Substitutions in a minibinder against a Halomonas DsrE family protein

The target is a DsrE family protein from Halomonas.

Target sequence: MVDDVSRLITLSRAPYDSNTLREGLDVALVAAAFGEPVTLLFQGQGVLALVKDQAAGAPGQKAVHPILAMLEMYDIDELLVAEESLLRLGLAAEQLIPAAQVISNAELAALYRGGRDILHF

Starting minibinder sequence: MSEKEKEYIAYFKRLLKLMYKYYKRSKNRLEENYIEQAKIFHEPYGTISDEVFEELLEEVIKEMQ

The two are predicted to dock like this:
């Protein structure tokens, strides 16, 4: 318990709105690249980063989920999504990539009480 | 150089410094591992040229030693 404190990185900004989401992801990837366990929490408009691709062909010259590929490359597999944020945006869990794990308000509170180092983006 | 490029250079320098701190804490403290990771984050869609990247990388290593 004492030796392996997981880092919690929260991501609340829309991917198209500013560089802030990218900055949070870069910090997460740096931590993971050097062996620190990382959990990502997407809330607010940050959940939009995990919405599935909609159209084959439209942005489709590279129909890649860059965020998913980078996370998989560094073995970051705890991608948590605040349920309240989905509801506020009118999104269903089925609209997110399969790796996304939706958590309740109670689970979110437990996450924050878990003693992790937390970085907010 | 554009304002956008200046902003990216400042950001990327901060990222390289963060990576250096993590590298120093890692069990595998070979400088080549630090350089390899920095190159992955630099990738060719880069806002900065390879020449500027190399200069920035050298600067950070010197500052953080």

All structures and binding effects described here are computed predictions, not experimental measurements.

1. F12M is predicted to bind worse than the starting design, which serves as the reference until a candidate improves on it. Binder F12, in helix 1, has no persistent contact with the target, yet the methionine candidate cannot be placed with confidence. The contacts do not explain this, although the ring may support the binder's own fold.

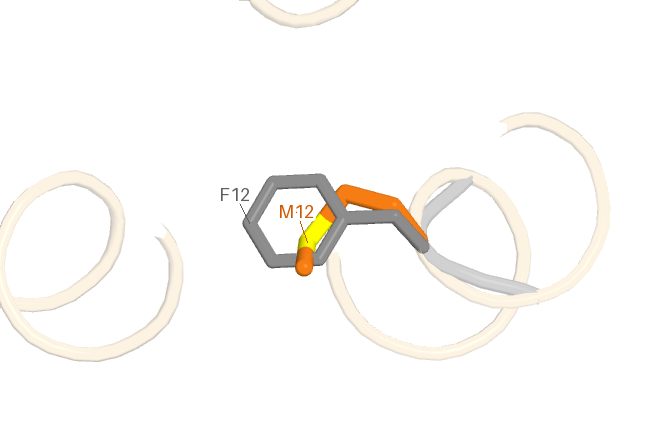
F12M overlaid on the reference pose, with the old side chain gray and the new one orange; target residues, blue in close-ups, are too distant to appear here. Here and below, any dashes link polar atoms that lie close in one sampled model; the discussion ignores those that don't recur across predictions.

2. With Y11R+Q37V, the modelled interface deteriorates. In the reference, binder Y11 in helix 1 rests against target E23 and hydrogen-bonds to target D26, while binder Q37 in helix 2 lies against target F34 and hydrogen-bonds to target Y74. The candidate has no reliable pose. A valine side chain cannot hydrogen-bond and arginine lacks the aromatic ring, so either substitution could be responsible.

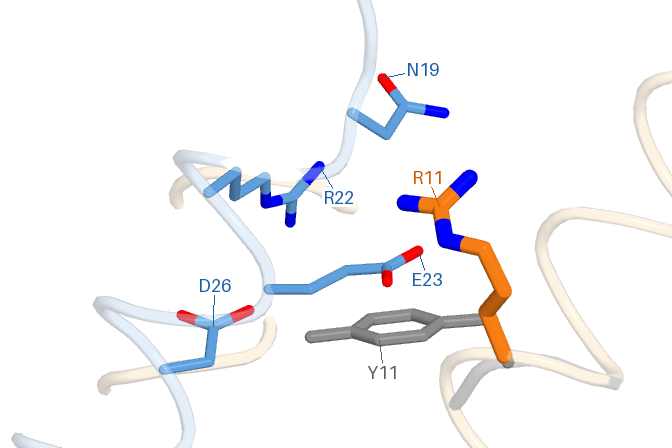
Y11R overlaid on the reference pose, with target N19, R22, E23 and D26.

3. Y8D+T47I is predicted to bind better and becomes the reference. Binder Y8 in helix 1 only grazes target R22, and D8 has no lasting contact; at loop position 47, isoleucine brushes that arginine where threonine had no regular partner. Elsewhere, binder F41 gains packing against target Y74, and binder Y45 against target M70. The benefit may therefore be indirect, and neither substitution can be credited alone.

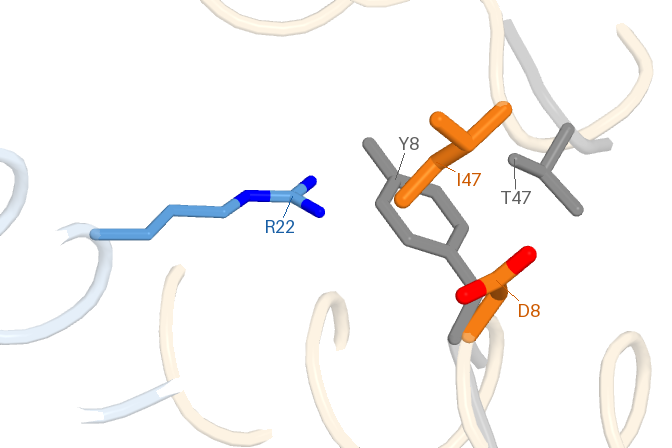
Y8D+T47I near target R22, with the previous binder overlaid on the new pose.

4. The modelled interface deteriorates sharply with L18K+R25H. Both positions lie in binder helix 1, where L18 contacts target V27 and V30, and R25 forms a salt bridge with target E36 near the like-charged target R7. No dependable binding mode emerges. A charge beside the valines and a mostly neutral histidine in place of the salt-bridging arginine are both plausible costs.

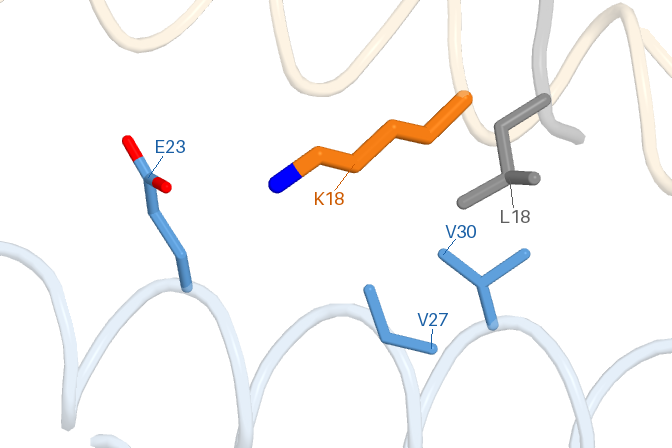
L18K with target E23, V27 and V30.

5. K4E improves the modelled interface and joins Y8D+T47I in the reference. Neither lysine nor glutamate at this early position in binder helix 1 maintains a target contact, and binder Y45 loses its packing against target M70. The contacts do not account for the gain. One possibility is that a negative charge near the amino terminus stabilizes the helix.

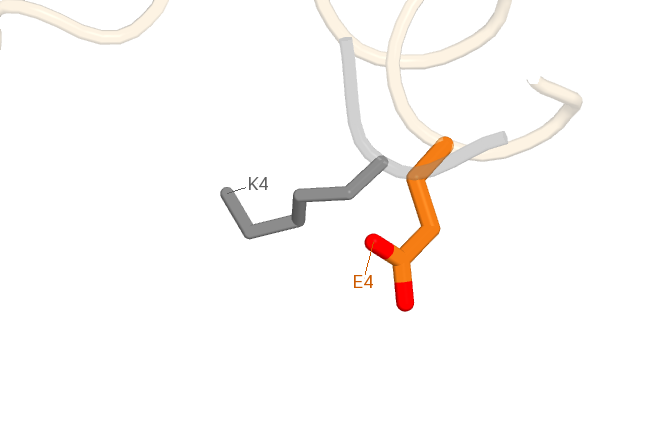
K4E, with no target residue near enough to draw.

6. Y11L+Y22R is predicted to bind much worse. In helix 1 of the reference, Y11 meets target E23 and hydrogen-bonds to target D26, while Y22 covers target V30, A31, F34 and E36. The candidate's placement is uncertain. Leucine lacks the hydrogen-bonding hydroxyl, and arginine brings charge to a largely nonpolar patch, but their effects cannot be separated.

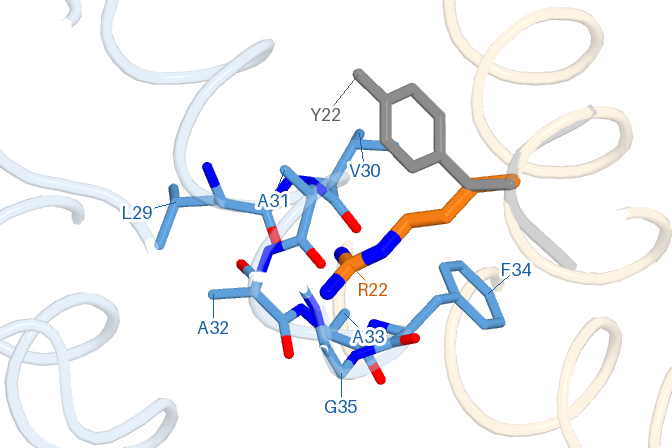
Y22R overlaid on the reference pose, with target residues L29 through E36.

7. For Y22K+Y45D, predicted binding is much worse. Besides the ring at binder position 22, this removes binder Y45 in helix 2, which lies against target R22, D26 and I67 and hydrogen-bonds to D26. No well-defined complex results. Each helix probably loses aromatic packing, and the new aspartate may also be repelled by target D26.

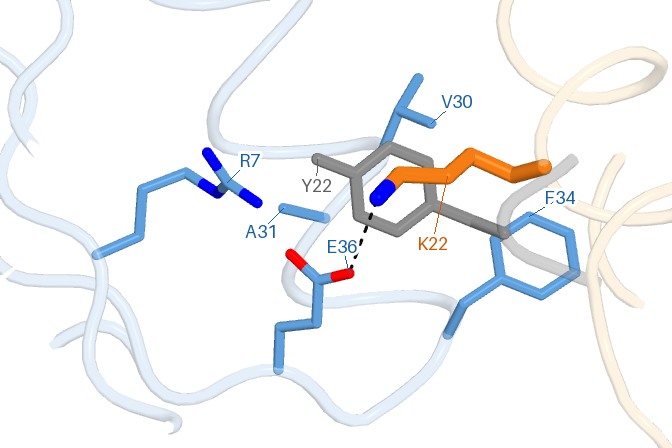
Y22K with target R7, V30, A31, F34 and E36.

8. Q37H is predicted to bind worse. Histidine in binder helix 2 retains the glutamine's packing against target F34 and Y74 and its hydrogen bond to Y74, and adds a contact with target A33. Nothing in these contacts explains the decline, though the rigid ring may fit less comfortably than a flexible amide. An added contact need not mean a better interface.

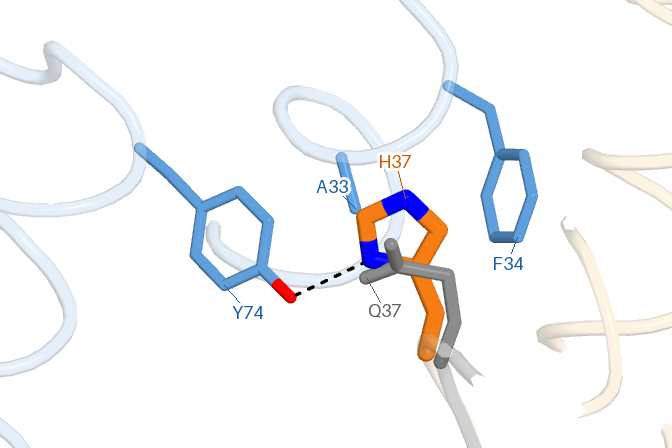
Q37H with target A33, F34 and Y74.

9. E36K leaves the modelled interface essentially unchanged and is not carried forward. Binder E36 in helix 2, distinct from the target residue of the same name, has no consistent partner on the target, and neither does the lysine. Lying outside the interface probably lets this position tolerate a charge reversal.

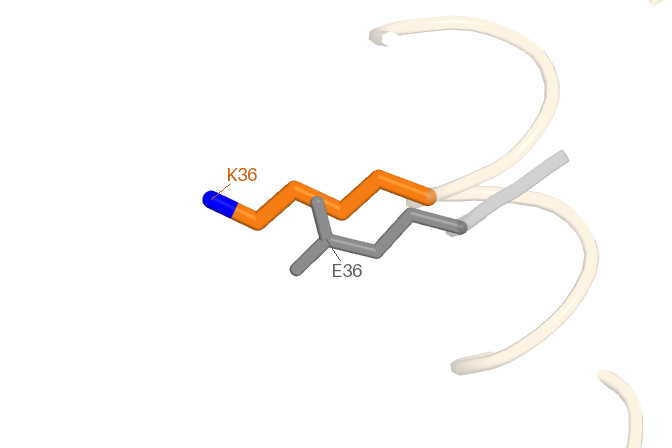
Binder E36K, with no target residue within drawing distance.

10. L18K alone is predicted to bind much worse. Binder L18 sits against target V27 and V30, whereas lysine keeps only the contact with V27. A branched, nonpolar side chain appears to suit these valines better than a flexible one whose charged tip is costly to bury. This substitution could be enough to explain candidate 4, although that does not show R25H to be harmless.

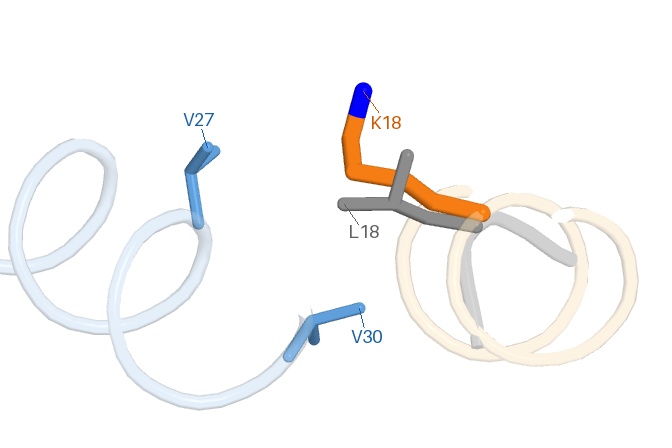
L18K with target V27 and V30.

11. With S26D, the modelled interface deteriorates severely. In the reference, binder S26 lies in the loop after helix 1 and touches target F34; with aspartate there, the binder has no convincing position on the target. A larger, charged group that prefers to stay hydrated probably fits poorly beside the phenyl ring, and it may also alter the loop.

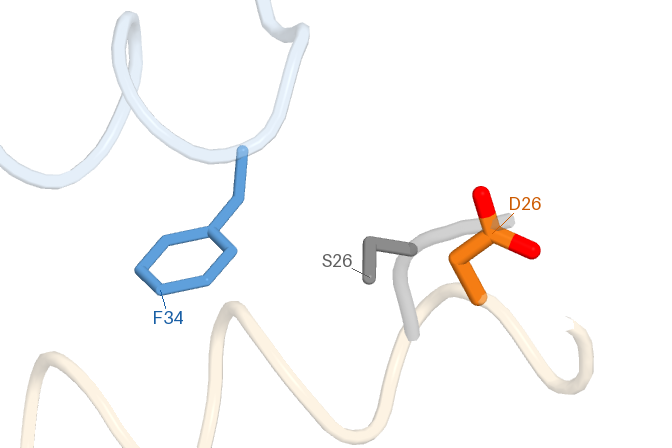
S26D overlaid on the reference pose, with target F34.

12. Predicted binding is much worse for I40H. Binder I40 in helix 2 makes only glancing contact with target M70, M73 and Y74, and the candidate cannot be reliably positioned. Such light contacts hardly explain a loss of this size. A polar ring may be ill suited to the methionine-rich surface, or isoleucine may help keep the binder's helix in shape.

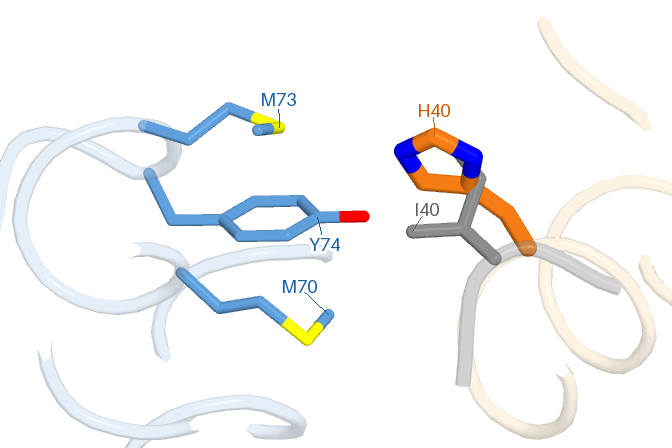
I40H with target M70, M73 and Y74.

13. Y22Q+F41I causes a large deterioration of the modelled interface. Binder F41 in helix 2 spans target L29, V30, M70 and Y74, and binder Y22 covers the adjoining patch around target V30 and F34. With both rings replaced, the pose is unresolved. Glutamine is more polar than tyrosine and isoleucine shorter than phenylalanine, so packing may suffer at either site.

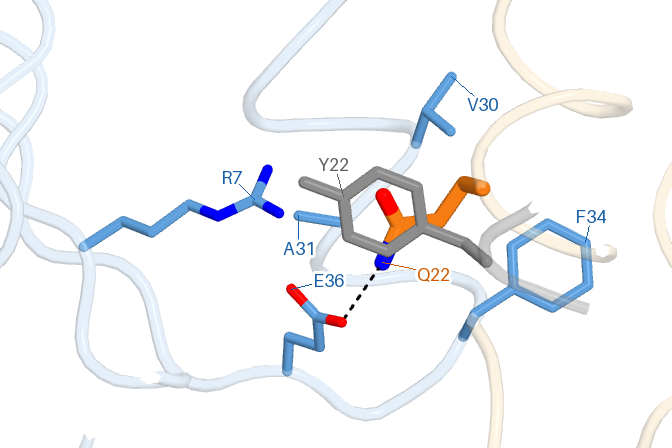
Y22Q with target R7, V30, A31, F34 and E36.

14. F41L+Y45K is predicted to bind much worse. These positions lie a turn apart in binder helix 2, with F41 against target L29, V30, M70 and Y74, and Y45 against target R22, D26 and I67. The new contacts cannot be assigned with confidence. Leucine may underfill the nonpolar site, while lysine, although complementary in charge to target D26, lacks the ring and could be repelled by target R22.

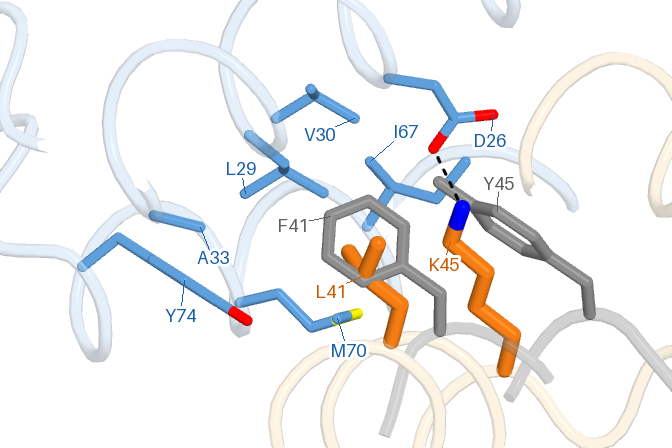
F41L+Y45K with target D26, L29, V30, A33, I67, M70 and Y74.

15. The modelled interface deteriorates greatly with Y23M+S26I. Binder Y23 in helix 1 and S26 in the following loop both lean on target F34, and the candidate lacks a trustworthy pose. Both replacements are nonpolar, so hydrophobicity alone seems insufficient here. Together with S26D, this suggests that binder position 26 needs a small residue, although loss of the Y23 ring could also be the cause.

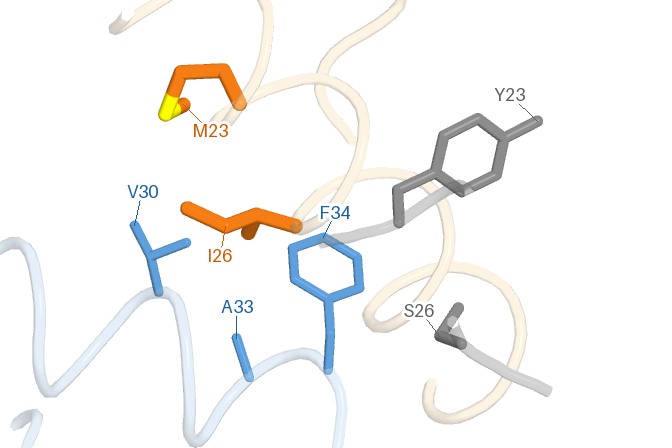
Y23M+S26I overlaid on the reference pose, with target V30, A33 and F34.

16. R25K is predicted to bind much worse. Binder R25 forms a salt bridge with target E36 despite the nearby target R7, whereas lysine holds no stable target contact. Binder Q37 also loses its packing against target Y74. Since the charge is conserved, the longer reach and forked hydrogen-bonding group of arginine are probably what matter.

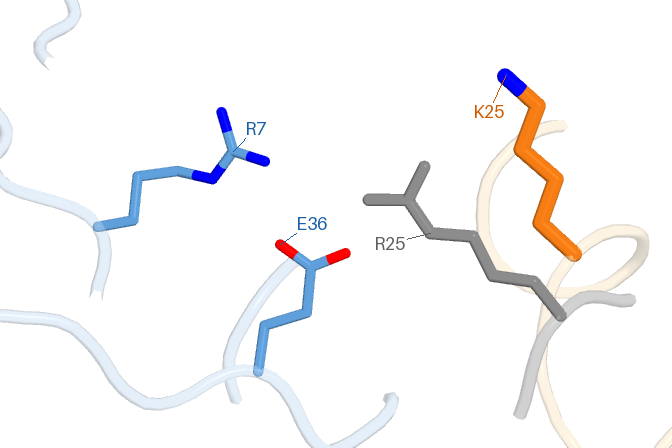
R25K with target R7 and E36.

17. Y22Q+F41L gives much worse predicted binding. The binder again loses the Y22 and F41 rings, which both contact target V30, and no secure placement is found. Alongside Y22Q, leucine at position 41 thus fares much as isoleucine does. Because the glutamine is common to both candidates, the cost of an aliphatic residue at 41 alone remains unknown.

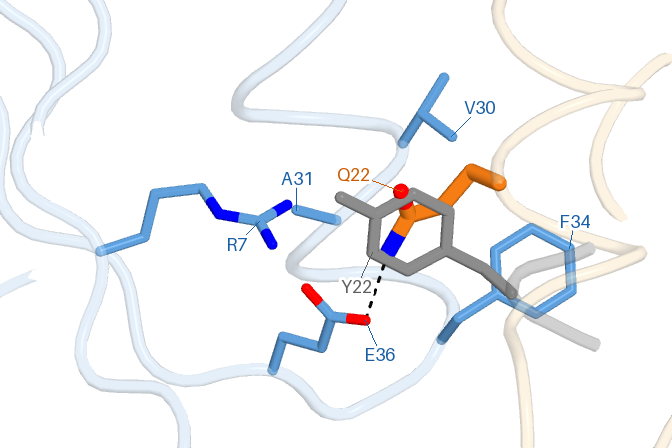
Y22Q shown among target R7, V30, A31, F34 and E36.

18. With P44A, the modelled interface improves greatly, and the candidate becomes the reference. Binder P44 in helix 2 only skims target P66 and M70, whereas alanine settles against M70. Binder F41 now also reaches target A33, and binder Y11 trades its contact with target E23 for packing against target D26 and a hydrogen bond to target R22. Proline lacks the backbone hydrogen-bond donor of a regular helix, so alanine may regularize the segment between binder F41 and Y45 and let the whole face seat better.

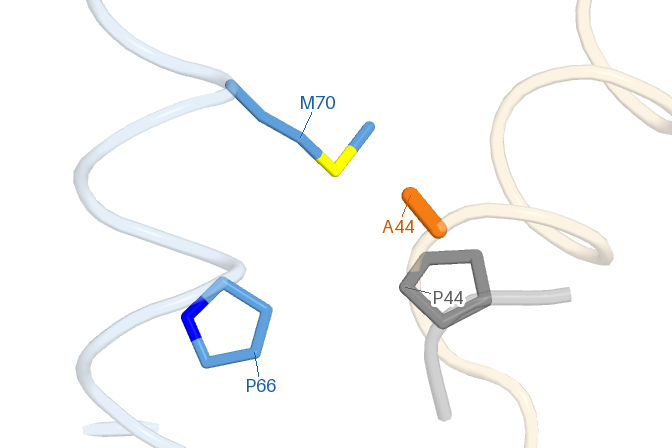
P44A with target P66 and M70.

19. F41S is predicted to bind much worse and is not retained. Binder F41 engages target L29, V30, A33, M70 and Y74, while serine scarcely reaches Y74. Binder Y11 also loses its hydrogen bond to target R22, and binder Y45 its packing against target D26. This single substitution suggests that a large nonpolar side chain here both fills the site and steadies contacts elsewhere.

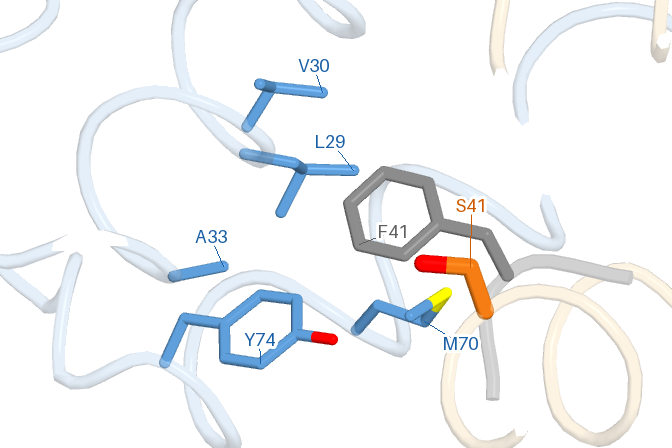
F41S with target L29, V30, A33, M70 and Y74.

The best design overall is candidate 18, which carries K4E+Y8D+P44A+T47I. It is predicted to bind much better than the starting design, and its interface is modelled with confidence.

Final minibinder sequence: MSEEEKEDIAYFKRLLKLMYKYYKRSKNRLEENYIEQAKIFHEAYGIISDEVFEELLEEVIKEMQ

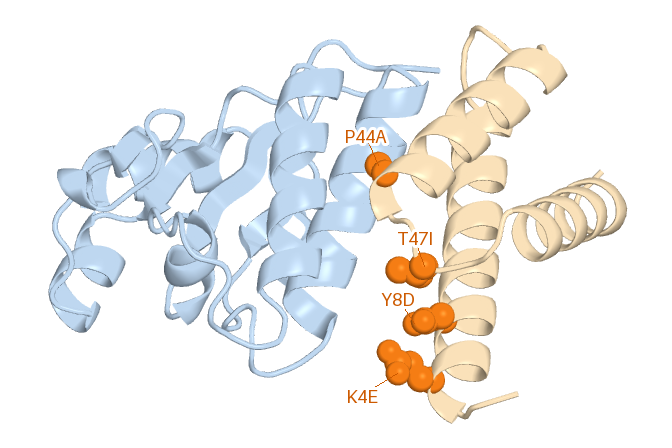
The final complex, with the target pale blue, the binder pale orange and the side chains of K4E+Y8D+P44A+T47I as orange spheres.

The predictions favor a binder that covers the nonpolar surface around target V27, V30, F34, M70 and Y74. Single substitutions give the clearest support to a large hydrophobic residue at binder position 41 (phenylalanine), leucine at 18, isoleucine at 40 and a small, uncharged serine at 26. Among the polar contacts, they favor arginine over lysine at binder position 25, facing target E36, and glutamine over histidine at 37, facing target Y74.

The predictions also favor keeping binder Y11, Y22, Y23 and Y45, although these are replaced only in paired substitutions. In the final model, binder Y11 and Y45 hydrogen-bond to target D26, binder Y22 and Y23 lie against target F34, and binder Y22 also hydrogen-bonds to target R7. Binder L15, M19 and K27 add packing but are untested.

Alanine is strongly preferred to proline at binder position 44, beside target M70, while K4E and the pair Y8D+T47I appear to help indirectly. The predictions argue against placing charge beside the target's valines or F34, removing the binder's interface rings, and assuming that a similar side chain, or a position without target contacts such as binder F12, is safe for substitution.